A minibinder for an Amycolatopsis tail assembly chaperone

A phenylalanine stands out on one of the target's helices, its ring set among greasy side chains with acidic ones nearby. The target is a tail assembly chaperone from an unclassified Amycolatopsis, possibly just one domain of it, and the design is a helical minibinder of 93 residues. All structures and changes in binding here are predicted by computation, and none is measured.

Target: MAVKTFKVAARRAGSSKKKADVPFKLTGDSTIYHINGETSGDALAVLSAEFAQAEDAKDNVKLTSAFLEMLQAMFTEDTYRALTAKIRTGKLAIDELTPVIEWAVEELSGRPTTSQSA

Starting binder: SLREFLLRFQILFFAAEYRRRRPRRSRVADRLFRRAIRRYLRASDDIGEAARRLARALSPDKIEALEEYLEEYGDEDPEFRELAEEILRAARQ

Folding the sequences together gives this model.
Amino acid sequence: MAVKTFKVAARRAGSSKKKADVPFKLTGDSTIYHINGETSGDALAVLSAEFAQAEDAKDNVKLTSAFLEMLQAMFTEDTYRALTAKIRTGKLAIDELTPVIEWAVEELSGRPTTSQSA
Amino acid sequence: SLREFLLRFQILFFAAEYRRRRPRRSRVADRLFRRAIRRYLRASDDIGEAARRLARALSPDKIEALEEYLEEYGDEDPEFRELAEEILRAARQ
Repeated sequence: MAVKTFKVAARRAGSSKKKADVPFKLTGDSTIYHINGETSGDALAVLSAEFAQAEDAKDNVKLTSAFLEMLQAMFTEDTYRALTAKIRTGKLAIDELTPVIEWAVEELSGRPTTSQSA
Repeated sequence: SLREFLLRFQILFFAAEYRRRRPRRSRVADRLFRRAIRRYLRASDDIGEAARRLARALSPDKIEALEEYLEEYGDEDPEFRELAEEILRAARQ
């Protein structure tokens, strides 16, 4: 059976990001957190489909997994680790993250894209 | 709750994606967008209150995106159009 090969765009790793990470702080916390400037809209769409399937199946474990994957996609690795650690230890409630995530969606969806590849 | 948060996130995300993708259309994205709105509003015993909560969470450009979406595709799903109009009505108050 022949294996078909399709052309895909080359993607850079590391410090060659197209969009800058966006800093934010939480009241009473000296840490500077970052949303991931390279958050993929396609990745969020896939996660949204997985969430819909988990909700239809009434599977709370999968709902929680979808939430954590969304955080991992939207925040830098260090920020994801710090925020989930605070949630796990009761130092941060999910309700307290809601305005942060809603703001992050606006930032990621409204930011101009660098046109260097055009 | 986590479920309510995830539904609101989907609504915000797909409203932004609708505007960004135009004139291209994703039927999957459209289905998920409508589903999220239906689920969010119908999770509450008071659809009007849920619509007000959602209208407060949506920025003006997301409200505009929803209006444009309904102008373009609302006739395809009249029941959804009626539900979504609750959000637009709440946003105008």

That ring is the target's Phe67, and the binder's first helix lies across it. Each step alters the incumbent, the best design so far, and is judged against it. Replaced residues always belong to the binder, and the residues they touch belong to the target.

Step 1. The replacements are Phe5Leu and Leu12Val. Phe5 rests against Phe67, Met70, Thr98 and Ile101, and Leu12 against Glu102. Might this pair make a weaker binder in the model? Result: not weaker; predicted to be stronger, in fact, and it becomes the incumbent. Leu5 trades Met70 for Ile94, and Val12 adds Val105. Smaller aliphatic side chains may let the helix settle more comfortably, though either replacement could be responsible.

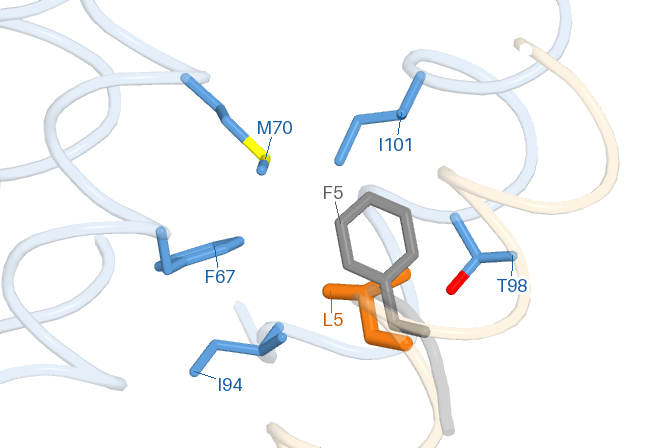
Phe5Leu beside the target's Phe67, Met70, Ile94, Thr98 and Ile101, with the old side chain gray, the new one orange and target residues blue. Only one of the repeated predictions is pictured each time, with dashes for its possible hydrogen bonds; the discussion ignores those that don't recur across predictions.

Step 2. Take Leu5Phe, Phe9His and Ser59Ala. Leu5 touches Phe67, Ile94, Thr98 and Ile101. Phe9 nestles among Leu44, Met70, Met74, Ile101 and Val105, and Ser59, in a loop, hydrogen-bonds to Glu106. Should we expect affinity to rise or fall? Result: it is expected to fall sharply. The model cannot place this binder reliably. A polar histidine in such a greasy pocket is a plausible cause, but the other two replacements also count as suspects.

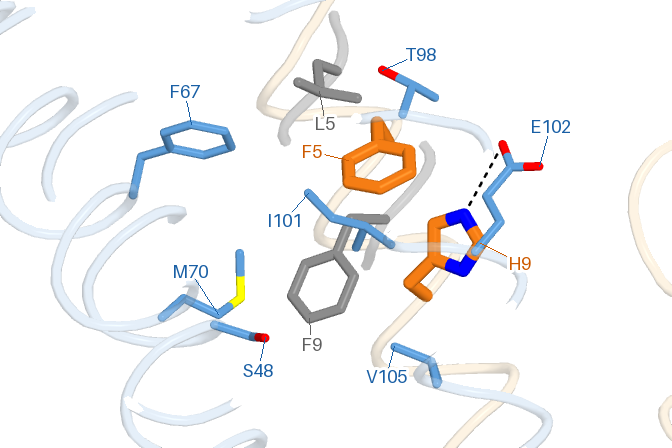
Phe9His and Leu5Phe near the target's Phe67, Met70, Ile101 and Val105.

Step 3. Consider Leu32Asn and Ser59His. Leu32, on the second helix, covers Ala49, while Ser59 bonds to Glu106. In the model, does the complex tighten or loosen? Result: it loosens greatly, and no dependable arrangement emerges. Asparagine is probably a poor partner for alanine's methyl group, and histidine may not fit where the small serine does.

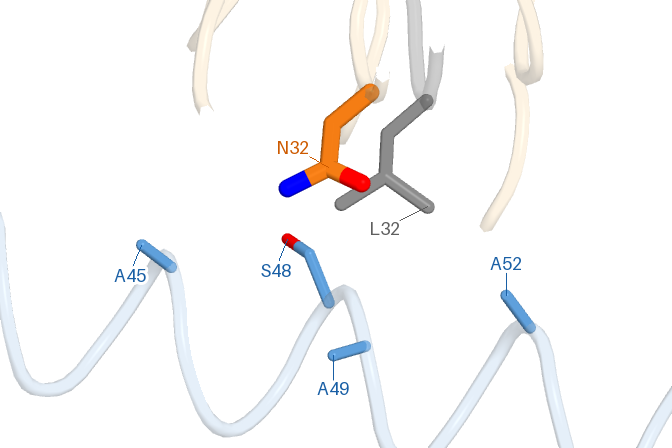
Leu32Asn with the target's Ala45, Ser48, Ala49 and Ala52.

Step 4. Here we have Leu2Phe, Leu6Phe and Phe14Leu. Leu2 meets Thr64 and Phe67, Leu6 meets Phe51 and Phe67, and Phe14 lies on Ser48. Is the predicted binder any weaker? Result: yes, far weaker, with its position on the target uncertain. All three sites stay hydrophobic, so shape may be the trouble: two added rings could crowd Phe67.

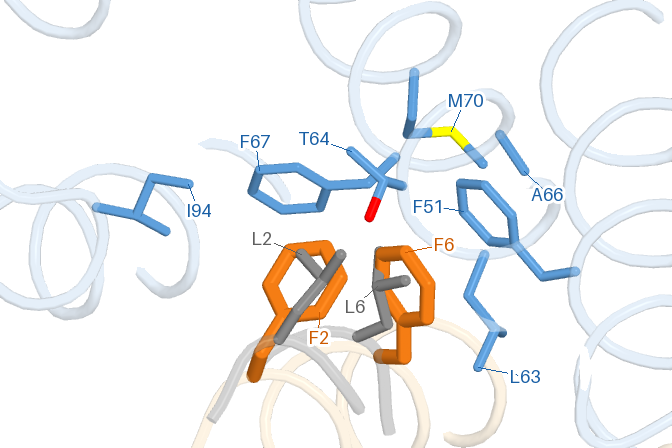
Leu6Phe and Leu2Phe around the target's Phe51, Leu63, Thr64 and Phe67.

Step 5. The pair is Arg35Phe and Arg39Lys, on the second helix. Both arginines form salt bridges with Glu55 and Asp56, and Arg35 also leans on Ala52 and hydrogen-bonds to its backbone. Is a gain or a loss of affinity more likely? Result: a large predicted loss, with no trustworthy docking. Phenylalanine offers the acidic patch neither charge nor a side-chain hydrogen bond. Lysine keeps the charge, but may not span two carboxylates as arginine can.

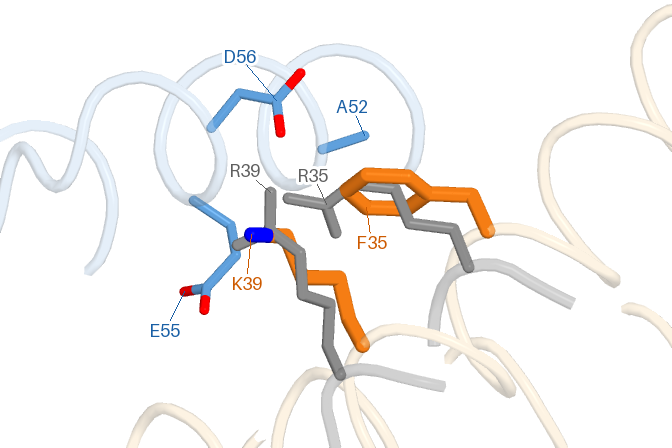
Arg35Phe and Arg39Lys facing the target's Ala52, Glu55 and Asp56.

Step 6. Now take Leu6Tyr and Arg20Glu. Leu6 sits against Phe51 and Phe67, while Arg20 only grazes Ser109. Does the modelled complex become tighter or looser? Result: much looser, and the binder finds no convincing place. As in step 4, a ring at position 6 may be too bulky. Turning a positive charge negative near an acidic target could hurt as well.

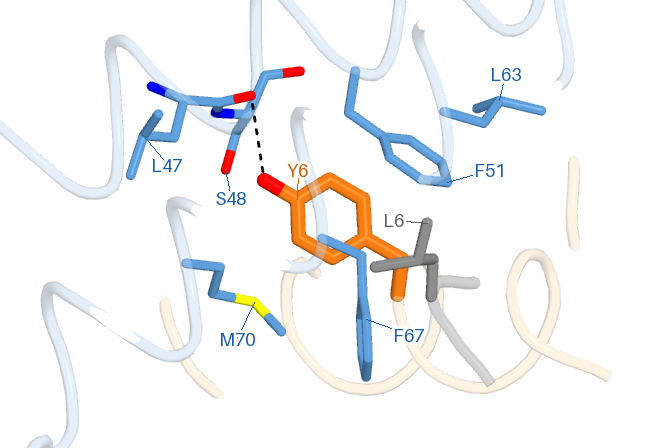
Leu6Tyr among the target's Phe51, Leu63, Phe67 and Met70.

Step 7. The replacements are Phe14His and Ala43Ser. Phe14 lies on Ser48, and Ala43, on the second helix, has no lasting contact with the target. Would the model call this a weaker binder? Result: no, it predicts a stronger one, which becomes the incumbent. His14 keeps the packing and hydrogen-bonds to Ser48. The binder's Gln10, already bonded to that serine's backbone, gains another bond to it. Ser43 stays clear of the target. A polar ring plausibly suits a hydroxyl better than a purely greasy one, although His14 is not tested alone.

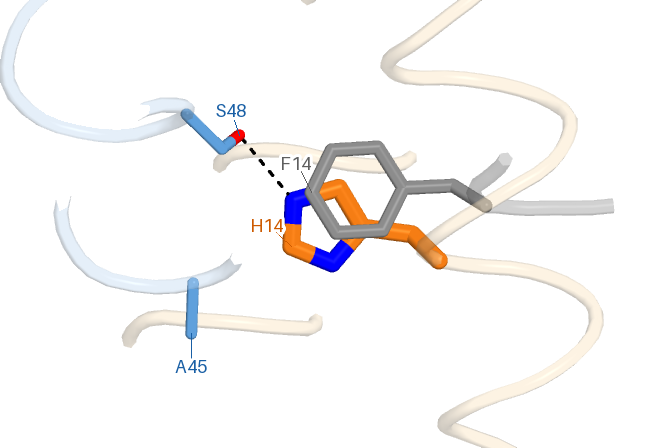
Phe14His beside the target's Ala45 and Ser48.

Step 8. Consider Leu5Tyr and Phe9Ile. In this incumbent, Leu5 touches Phe67, Thr98 and Ile101, and Phe9 touches Leu44, Met70 and Val105. Is the variant expected to gain or lose affinity? Result: it is expected to lose a great deal. Tyr5 no longer meets Ile101, and Ile9 touches Met70, Ile101 and Glu102, leaving Leu44 and Val105. The binder's Leu6, Arg8 and Val12 lose packing too, and its Asp61 comes close to the target's like-charged Glu106. More bulk at 5 and less reach at 9 may together unseat the helix.

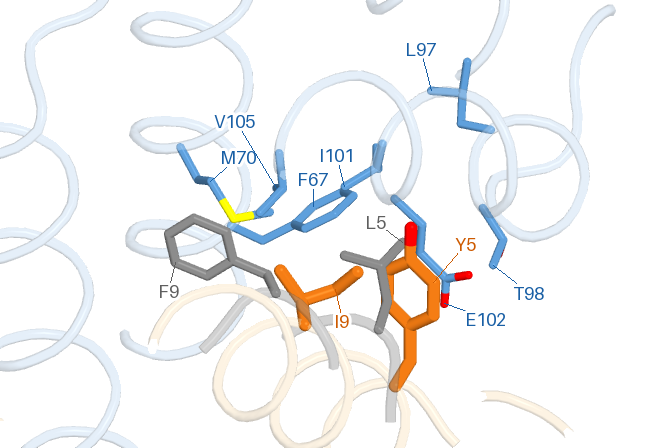
Leu5Tyr and Phe9Ile near the target's Phe67, Met70, Thr98, Ile101 and Val105.

Step 9. Take Phe9His with Val12Tyr. Phe9 contacts Leu44, Met70 and Val105, and Val12 contacts Val105 and Glu106. Do they tighten or loosen the computed complex? Result: they loosen it markedly. Tyr12 keeps both neighbors and adds a hydrogen bond to Glu106, but His9 holds no persistent contact. The binder's Leu5 comes away from Phe67 and Ile101, and its His14 stops packing against Ser48. A bond at the edge apparently cannot repay lost hydrophobic packing in the middle.

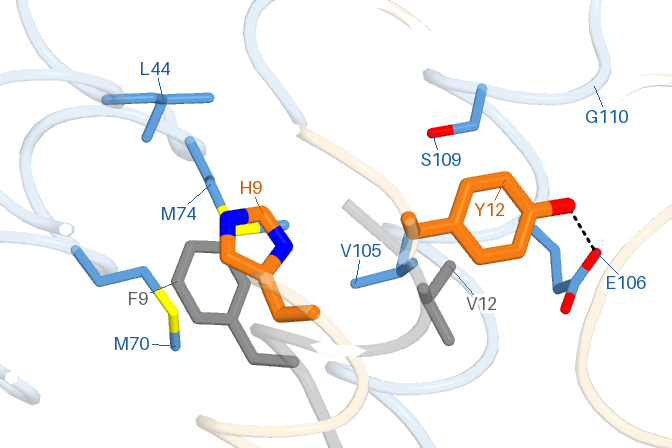
Phe9His and Val12Tyr with the target's Leu44, Met70, Val105 and Glu106.

Step 10. Here are Leu5Gln and Phe9Leu. Leu5 lies against Phe67, Thr98 and Ile101, and Phe9, a turn along, against Leu44, Met70 and Val105. Might predicted binding be weaker? Result: yes, much weaker, and the model settles on no firm placement. Glutamine brings an amide into largely nonpolar surroundings, and leucine probably fills less of the pocket than the ring does.

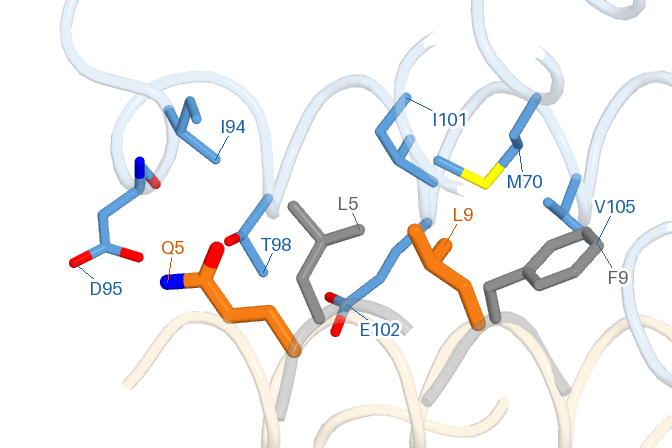
Phe9Leu and Leu5Gln, overlaid on the incumbent's pose, near the target's Met70, Ile94, Thr98, Ile101 and Val105.

Step 11. The replacements are Phe9Leu, Val12His and Phe13Val. Phe9 meets Leu44, Met70 and Val105, Val12 meets Val105 and Glu106, and Phe13 covers Gly41, Leu44 and Ala45. Which way is affinity likely to move? Result: steeply down, in the prediction. Leu9 swaps Leu44 for Ile101, and Val13 keeps only Leu44. His12 bonds to Glu106 and touches Glu102, but leaves Val105. The binder's Leu6 loses Met70, and its Asp61 again nears Glu106. Glycine and alanine leave a shallow surface that probably takes a broad side chain to cover.

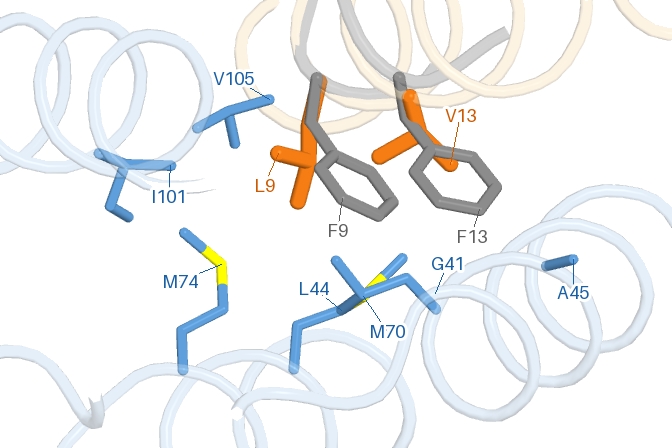
Phe9Leu and Phe13Val with the target's Gly41, Leu44, Ala45, Met70 and Val105.

Step 12. Consider Leu2Pro and Arg3Tyr, at the start of the first helix. Leu2 touches Leu63 and Phe67, and Arg3 lies along Glu55 in a salt bridge. Is the modelled complex tighter or looser? Result: far looser, with no reliable structure for the pair. Proline is often tolerated in a helix's first turn, so its short reach may matter more than its rigidity. Tyrosine also gives up the charge that pairs with Glu55.

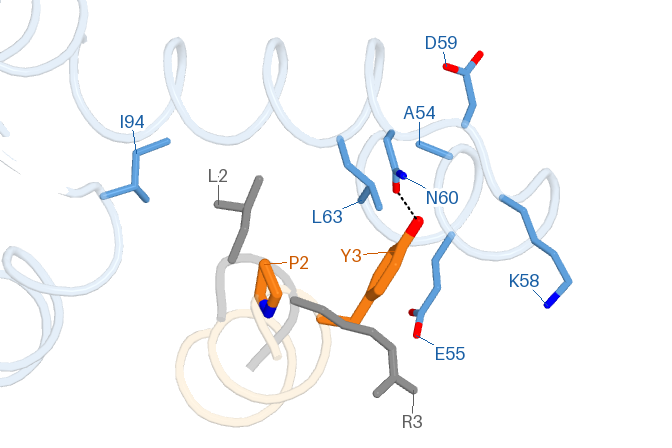
Arg3Tyr and Leu2Pro near the target's Glu55, Leu63 and Ile94.

Step 13. Now take Leu2Trp and Phe13Leu. Leu2 rests on Leu63 and Phe67, and Phe13 on Gly41, Leu44 and Ala45. Does the prediction give us a weaker binder? Result: yes, by a wide margin. The binder shifts on the target, with Trp2 against Phe67, Ile94, Thr98 and Ile101, the area Leu5 normally covers. The binder's Leu5, Leu6 and Arg8 each lose packing, and Leu13 keeps only Leu44. The indole seems to win its contacts at its neighbors' expense.

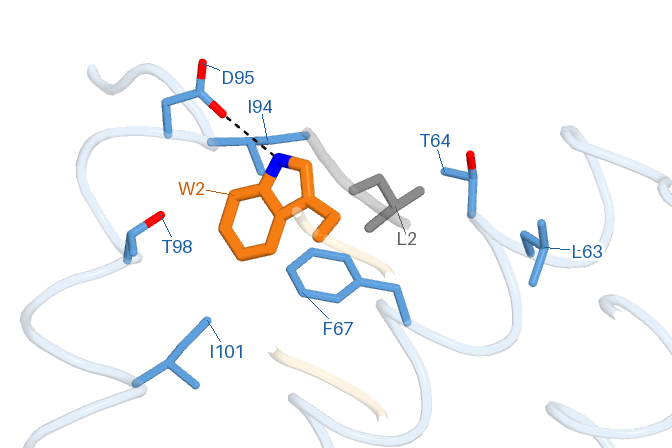
Leu2Trp among the target's Leu63, Phe67, Ile94, Thr98 and Ile101.

Step 14. The pair is Leu5Phe and Ser59Arg. Leu5 contacts Phe67, Thr98 and Ile101, and Ser59 hydrogen-bonds to Glu106. Would you expect affinity to be gained or lost? Result: the model predicts a heavy loss. Yet Phe5 adds Met70 and Glu102, and Arg59 forms a salt bridge with Glu106, while the binder's Arg8 loses its packing on Glu102. These contacts do not explain so large a drop, although the direction agrees with step 1, where the design with leucine at 5 comes out ahead.

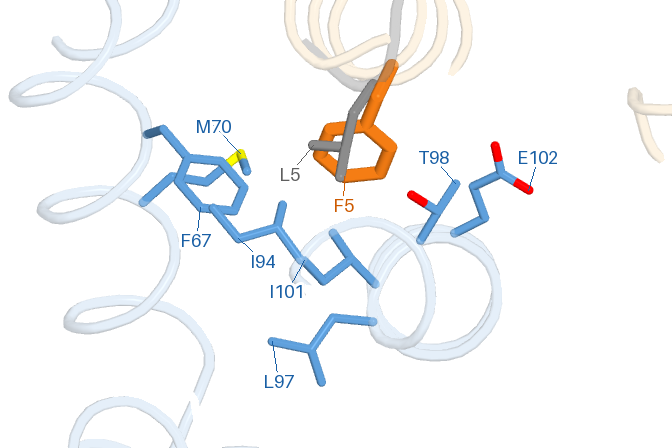
Leu5Phe beside the target's Phe67, Met70, Thr98, Ile101 and Glu102.

Step 15. Take Leu2Trp with Leu32His. Leu2 touches Leu63 and Phe67, and Leu32 covers Ala49. In the model, does the complex tighten or loosen? Result: it loosens severely, leaving the binder's position in doubt. Tryptophan may again be too large for position 2. Histidine, like asparagine in step 3, may be too polar for Ala49.

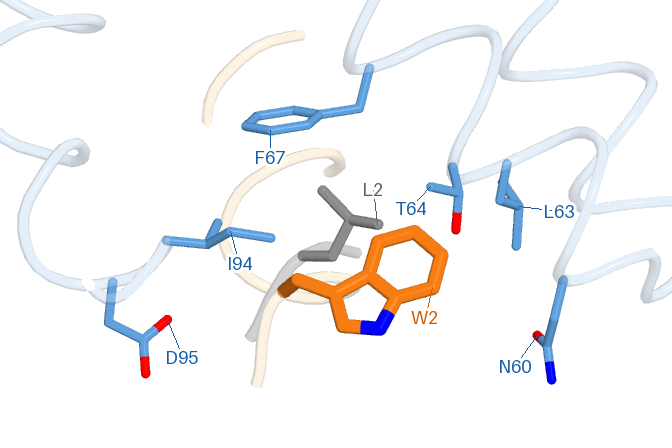
Leu2Trp with the target's Leu63, Thr64, Phe67 and Ile94.

Step 16. The replacements are Val28Ala, Lys62Asn and Leu83Tyr. Lys62, on the fourth helix, lies against Glu106 in a salt bridge. Val28 and Leu83, on the second and fifth helices, have no regular contact with the target. Might this binder be predicted weaker? Result: no, stronger, and it becomes the incumbent. Asn62 hydrogen-bonds to Glu106, while the binder's Ser59 lets go of it. The binder's Leu2 picks up Thr64, its Val12 picks up Glu102, and its Phe13 trades Gly41 for Val105. Ala28 and Tyr83 stay off the interface but could act through the fold. The first helix may simply sit better, and no single replacement can take the credit.

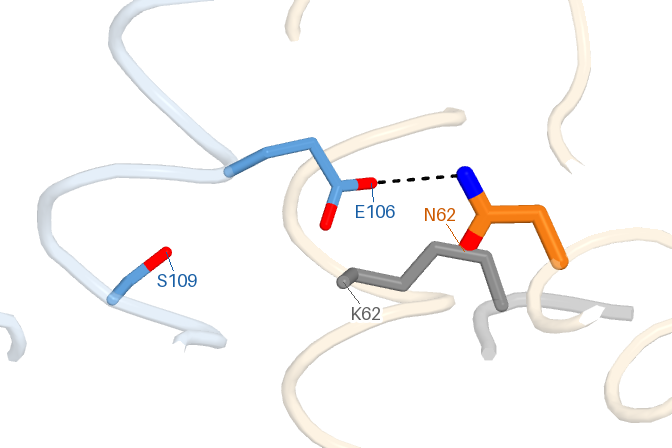
Lys62Asn beside the target's Glu106 and Ser109.

The best design overall carries Phe5Leu, Leu12Val, Phe14His, Val28Ala, Ala43Ser, Lys62Asn and Leu83Tyr. It is predicted to bind far better than the starting design, and its interface is modelled with confidence.

Final binder: SLRELLLRFQIVFHAAEYRRRRPRRSRAADRLFRRAIRRYLRSSDDIGEAARRLARALSPDNIEALEEYLEEYGDEDPEFREYAEEILRAARQ

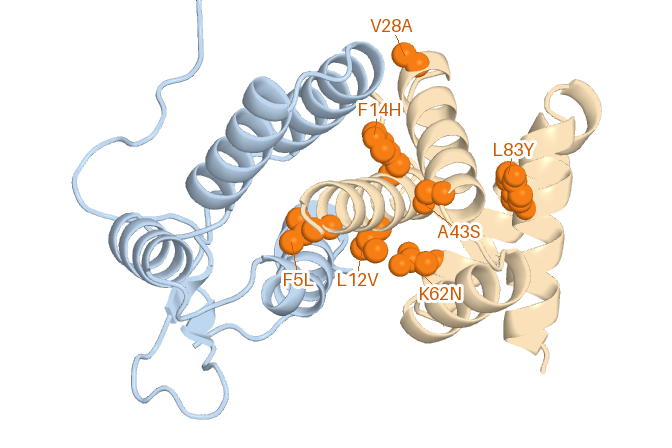
The whole final complex, with the target pale blue, the binder pale orange and side chains that differ from the start as orange spheres.

So what does this target want? Since every step combines replacements, we can read only tendencies. The predictions favor a first helix with leucines at 2, 5 and 6 around the target's Phe67. They favor phenylalanine at 9, among Leu44, Met70, Ile101 and Val105, and at 13, over Leu44 and Ala45. A compact valine at 12 and a leucine at 32, over Ala49, complete the hydrophobic face.

Around that face, the favored design meets the target's Ser48 with hydrogen bonds from Gln10 and His14. Its arginines at 3, 35 and 39 pair with the acidic patch of Glu55 and Asp56, its Arg8 pairs with Glu102, and its Arg19 and Asn62 engage Glu106.

The predictions go against designs with rings at 2, 5, 6 or 12, smaller side chains at 9 or 13, polar ones at 5, 9 or 32, or lost arginines facing the acidic patch. They also caution against trusting an added hydrogen bond or salt bridge, especially when it comes with poorer packing along the first helix.